Swapping side chains on a nanobody against a DUF3848 protein

Our target is a DUF3848 domain-containing protein from Lachnospiraceae, possibly just one domain of it: MEEKIQSLYQKLRDISALYLIYRMQNNVEQVKKIIPEIQEFVLWFLDENRFGVEEELYQGMCQNIIVILDDILQAMEQEDIVLLHDAVAYGLMEYLQLFVEEEQEEGTDDNL

Our starting binder is this nanobody, numbered sequentially along its chain: EVQLVESGGGLVQAGGSLRLSCVASGITVGRSILAWYRQPPGNERDWVATIVLRFTRYADSVKGRFTVSRDNAKNTLYLQMNSLEPEDTATYYCWDLLNEIWGQGTLVTVSS

All structures and all effects of sequence changes here are inferred from computer predictions, not measured.

We begin with two swaps in CDR2, F55V and R57K. This mutant should bind far less avidly than the baseline, which for now is the starting design. The binder's Phe55 rests against target Leu46, Gln59, Cys62 and Ile66, while its Arg57 lies along Ile66 and Val67 and forms a salt bridge with Asp70. The mutant has no reliable modelled pose. Valine has much less reach than phenylalanine, and lysine offers fewer hydrogen-bonding options than arginine, but we cannot divide the blame.

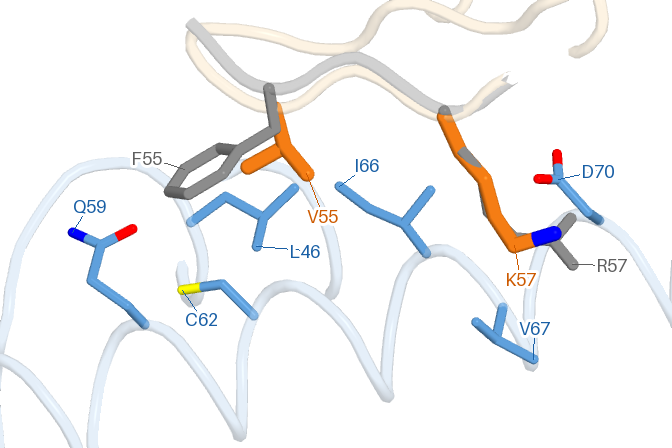
F55V and R57K laid onto the earlier design's pose near target Leu46, Ile66 and Asp70, with old side chains gray, new ones orange and target residues blue. Each close-up shows one of several predicted models, with close polar atoms joined by dashes; the text goes by what most predictions agree on, which may be fewer bonds.

Next, also in CDR2, comes L53S, which is predicted to be strongly affinity-lowering. The binder's Leu53 sits against target Leu43, Leu46 and Asp47, and with serine there the complex cannot be placed with confidence. Presumably a small polar side chain leaves those two leucines without a hydrophobic partner.

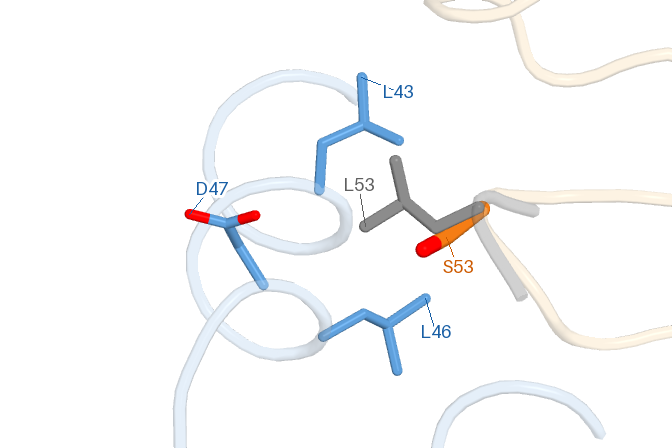
L53S beside target Leu43, Leu46 and Asp47.

One residue along, with R54L, binding is expected to fall far below the baseline. The binder's Arg54 makes a hydrogen bond to the backbone of target Leu46, and the leucine mutant yields no dependable pose. We might blame the missing bond, or the arrival of a greasy side chain at a polar position. This mutant alone cannot separate those ideas.

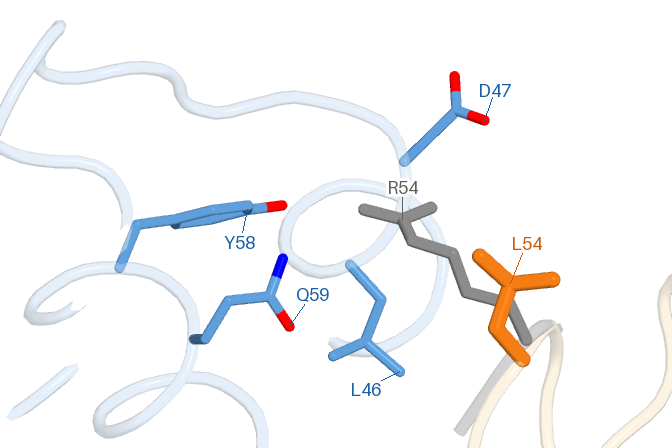
R54L with target Leu46, Asp47, Tyr58 and Gln59.

The R57I swap severely compromises predicted affinity. Here we change the binder's Arg57 by itself, and we get no trustworthy arrangement of the two proteins. Isoleucine could in principle suit target Ile66 and Val67, but it has nothing to offer the carboxylate of Asp70. That suggests arginine's charged tip matters along with its hydrocarbon stem.

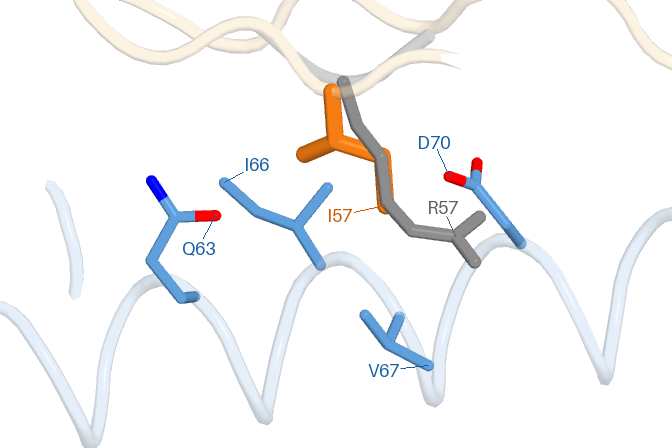
R57I with target Gln63, Ile66, Val67 and Asp70.

If the binder undergoes L53N, its complex is expected to form much less readily. Asparagine is closer to leucine in size than serine is, yet again no convincing pose emerges. With both polar replacements faring so poorly, the likely requirement is a nonpolar surface against target Leu43 and Leu46.

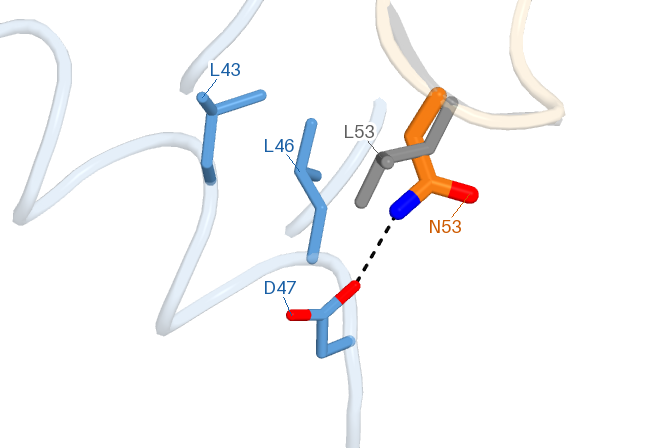
L53N beside target Leu43, Leu46 and Asp47.

Now we move to CDR3 and E100Q. This mutant should bind more avidly than the baseline. The binder's Glu100 only grazes target Lys32, whereas glutamine settles against that lysine and hydrogen-bonds to its backbone. You might expect an acid to be the better neighbor for lysine, but the modelled glutamate makes no salt bridge. An amide can donate a hydrogen bond as well as accept one, which may be the advantage. We carry E100Q forward.

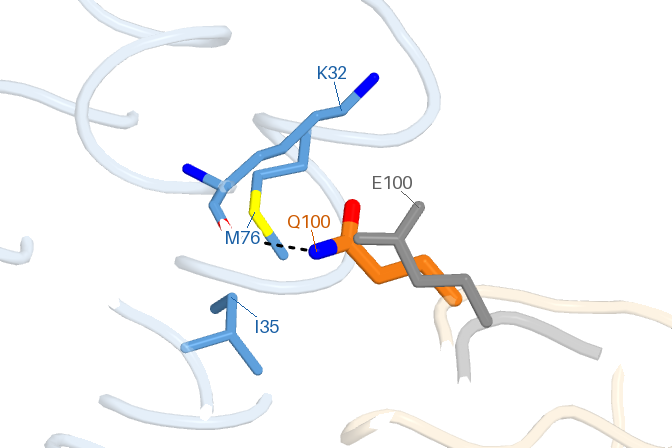
E100Q with target Lys32, Ile35 and Met76.

Back in CDR2, the pairing of L53I and R57L is predicted to be strongly affinity-lowering. The baseline has Leu53 on the target's Leu43 and Leu46, and Arg57 paired with its Asp70; the mutant has no credible pose. Losing the salt bridge could be enough, judging from R57I. So we cannot tell whether isoleucine alone would be tolerated at binder position 53.

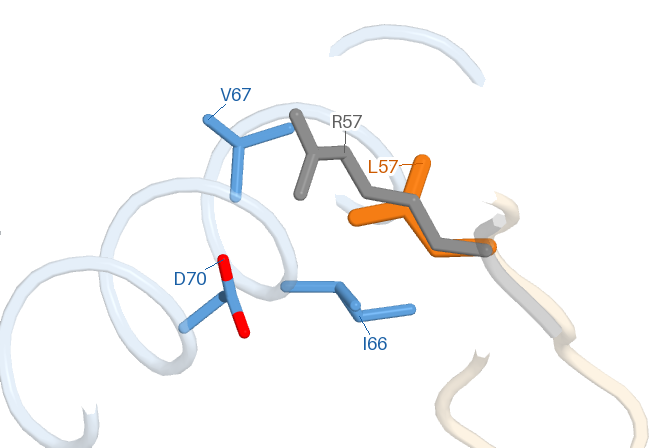
The R57L swap with target Ile66, Val67 and Asp70.

With L97G in CDR3, binding is expected to drop steeply from the baseline. The binder's Leu97 lies against target Ile35 and Leu73, and the glycine mutant cannot be positioned reliably. Glycine removes the side chain altogether and makes the backbone more flexible, so it probably uncovers that hydrophobic patch and may loosen the loop too.

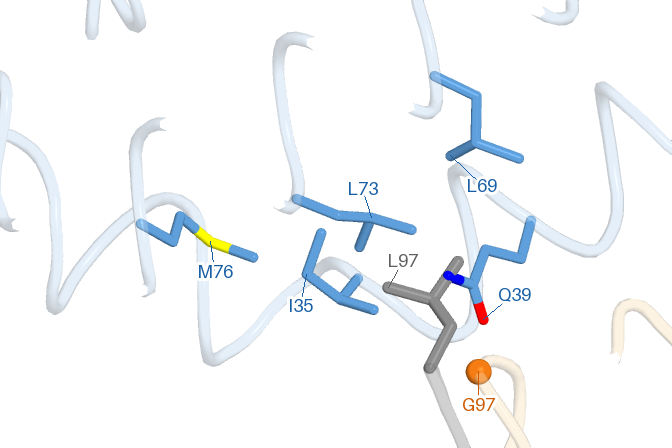
L97G with target Ile35, Gln39, Leu69, Leu73 and Met76.

The R54D swap largely spares predicted affinity, and we keep the baseline as it is. The binder loses its hydrogen bond from Arg54 to the backbone of target Leu46, and the aspartate finds no lasting contact. Evidently neither that bond nor the positive charge is essential. Think back to leucine here: perhaps this position simply needs to stay polar, though the contacts do not explain the difference.

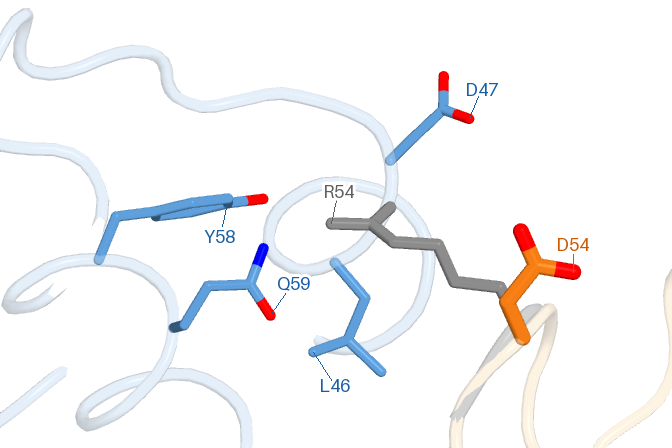
R54D with target Leu46, Asp47, Tyr58 and Gln59.

If the binder takes T50V and R57H together, the complex is expected to form far less readily. Both CDR2 residues engage target Asp70. Thr50 hydrogen-bonds to it, while valine, lacking the hydroxyl, merely brushes Ile66, Asp70 and Leu73. His57 still touches Ile66 and hydrogen-bonds to Asp70, but the salt bridge and the Val67 contact are gone. A weaker hold on Asp70 is the likely cost, although we cannot assign it to either swap alone.

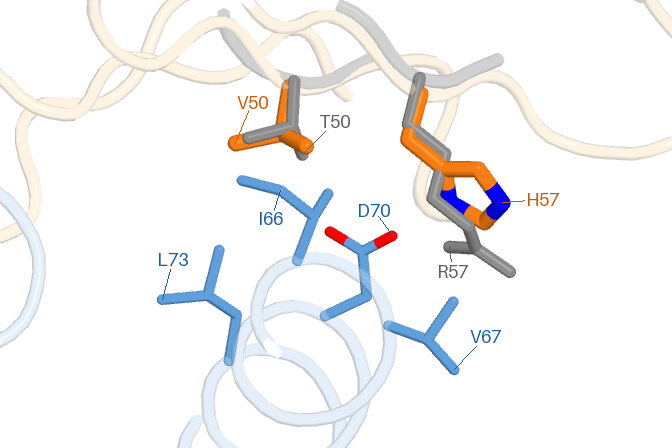
T50V and R57H with target Ile66, Val67, Asp70 and Leu73.

Over in CDR1, the binder with I33S should bind much less avidly than the baseline. Its Ile33 nestles against target Gln39, Val42 and Leu69. Serine instead hydrogen-bonds to Gln39 through both backbone and side chain, and the binder's Leu97 picks up a contact with Leu69. Notice that we gain hydrogen bonds and still lose ground. Apparently they cannot replace the burial of hydrophobic surface here.

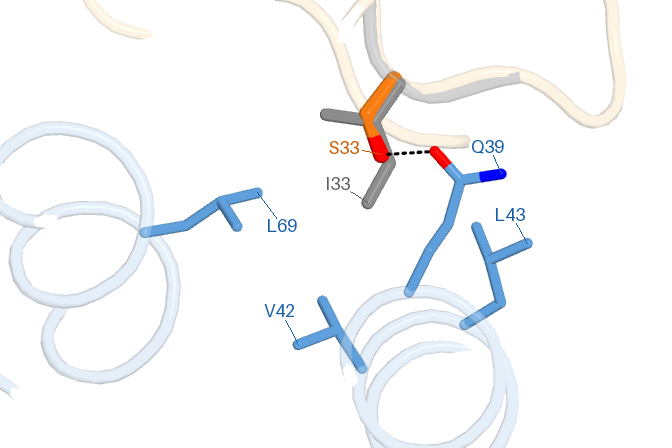
I33S with target Gln39, Val42, Leu43 and Leu69.

Returning to CDR3, L97F is predicted to be affinity-enhancing. Leucine reaches target Ile35 and Leu73; phenylalanine keeps both and adds Ile38, Gln39 and Leu69. The larger ring seems to fill a mostly hydrophobic hollow between the target's helices. Elsewhere, the binder's Phe55 gains contact with target Gln59, its Val52 loses contact with Ile66, and its Gln100 lets go of Lys32. The gain comes despite those losses, and L97F joins E100Q in the baseline.

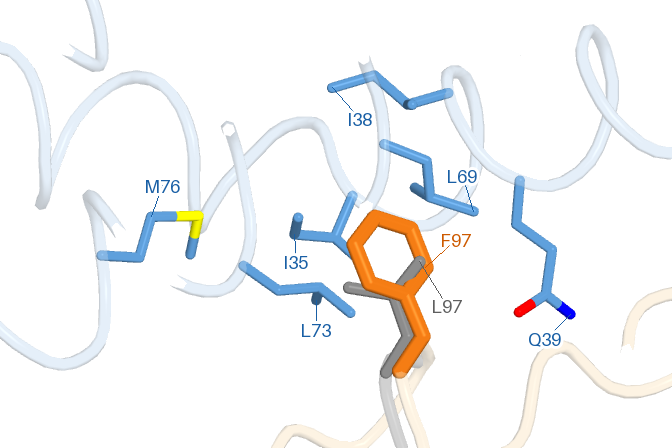
L97F with target Ile35, Ile38, Gln39, Leu69, Leu73 and Met76.

When we introduce A35L in CDR1 and T56L in CDR2, binding is expected to rise above the baseline. The binder's Ala35 has no consistent contact, but leucine extends to target Leu73. Position 56 only skims target Gln63, before and after, and the binder's Val52 regains Ile66. The new leucine-to-leucine contact is a plausible explanation, but neither swap is tested separately. We carry both forward.

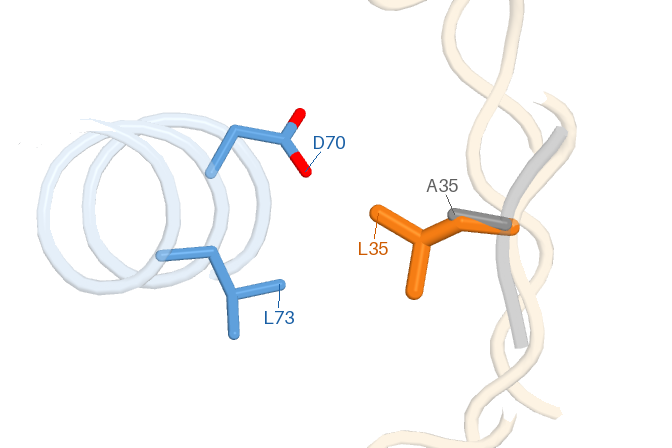
The A35L swap with target Asp70 and Leu73.

The F97Y swap sharply compromises predicted affinity. The binder's Phe97 is surrounded by target Ile35, Ile38, Gln39, Leu69 and Leu73, and adding a single hydroxyl leaves us without a reliable pose. That group may be too bulky for the hollow, or may be buried without a hydrogen-bond partner. Taken with glycine and leucine, this suggests a site that rewards filling, but only with a nonpolar side chain that fits.

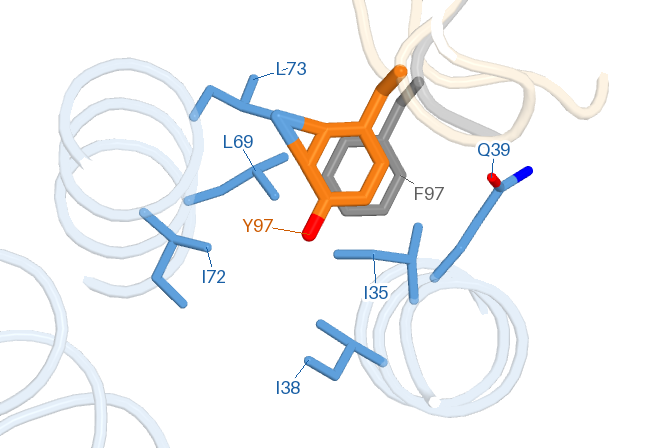
F97Y with target Ile35, Ile38, Gln39, Leu69, Ile72 and Leu73.

If the binder undergoes S32A in CDR1, the complex should form about as readily as before. Neither serine nor alanine stays in contact with the target, so there is probably little to lose. A salt bridge does appear between binder Arg54 and target Glu55, but with no clear benefit. The baseline stands.

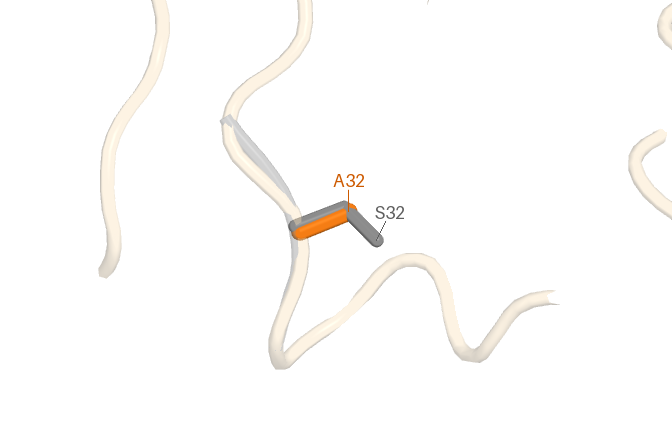
S32A, with no target residue close enough to be drawn.

Next door, the binder with R31N should bind about as avidly as the baseline. Its Arg31 forms a salt bridge with target Asp47, while asparagine makes only glancing contact with Gln39 and Leu43. So this salt bridge looks dispensable, perhaps because water competes well for these charges. We leave the swap behind.

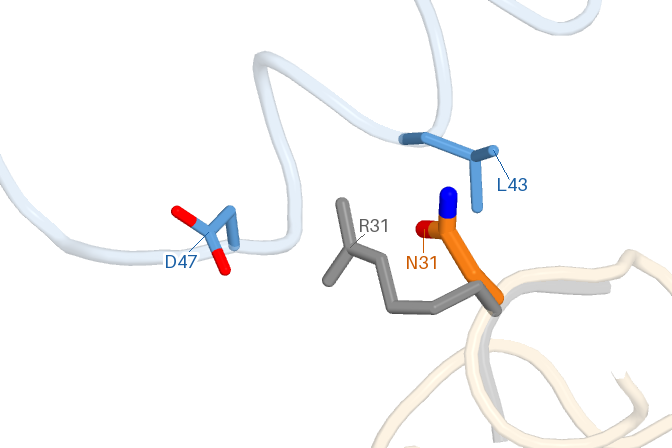
R31N with target Leu43 and Asp47.

That brings us to the best design, which carries A35L, T56L, L97F and E100Q. It has a confidently modelled interface and is predicted to bind far better than our starting point.

Here is its sequence: EVQLVESGGGLVQAGGSLRLSCVASGITVGRSILLWYRQPPGNERDWVATIVLRFLRYADSVKGRFTVSRDNAKNTLYLQMNSLEPEDTATYYCWDFLNQIWGQGTLVTVSS

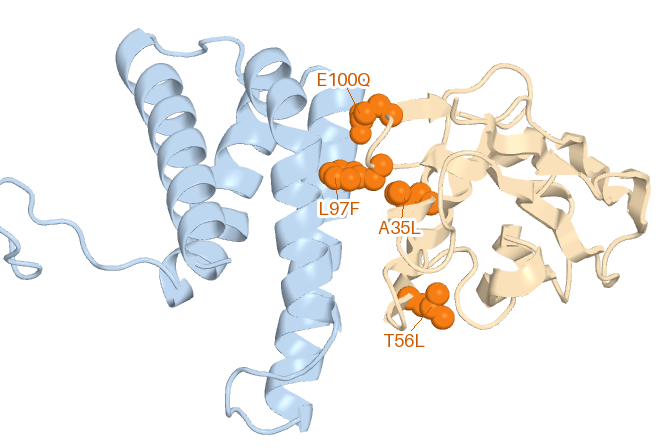
The whole final complex, with the target pale blue, the binder pale orange and the side chains that differ from the start as orange spheres.

So what does this target want? The predictions favor well-fitted hydrophobic side chains along its helices. Binder position 97 does best with phenylalanine, among the residues tried, facing target Ile35, Ile38, Leu69 and Leu73. The binder's Ile33 covers Val42 and Leu69, and its Leu53 covers Leu43 and Leu46. Its Phe55, against Leu46, Cys62 and Ile66, and its Leu35, against Leu73, fit the same picture, though each is changed only alongside another swap.

The main polar anchor appears to be target Asp70. The predictions favor arginine at binder position 57 to pair with it, with Thr50 supplying a hydrogen bond whose separate value we do not know. Glutamine is favored over glutamate at binder position 100, although its contact with target Lys32 does not persist. There is more freedom at binder positions 31, 32 and 54, which accept asparagine, alanine and aspartate respectively.

The predictions argue against small polar residues at binder positions 33 and 53, glycine or tyrosine at 97, leucine at 54, and an aliphatic replacement for Arg57. Above all, they favor keeping the target's hydrophobic surface covered and its Asp70 paired, and they do not reward trading that packing for extra hydrogen bonds.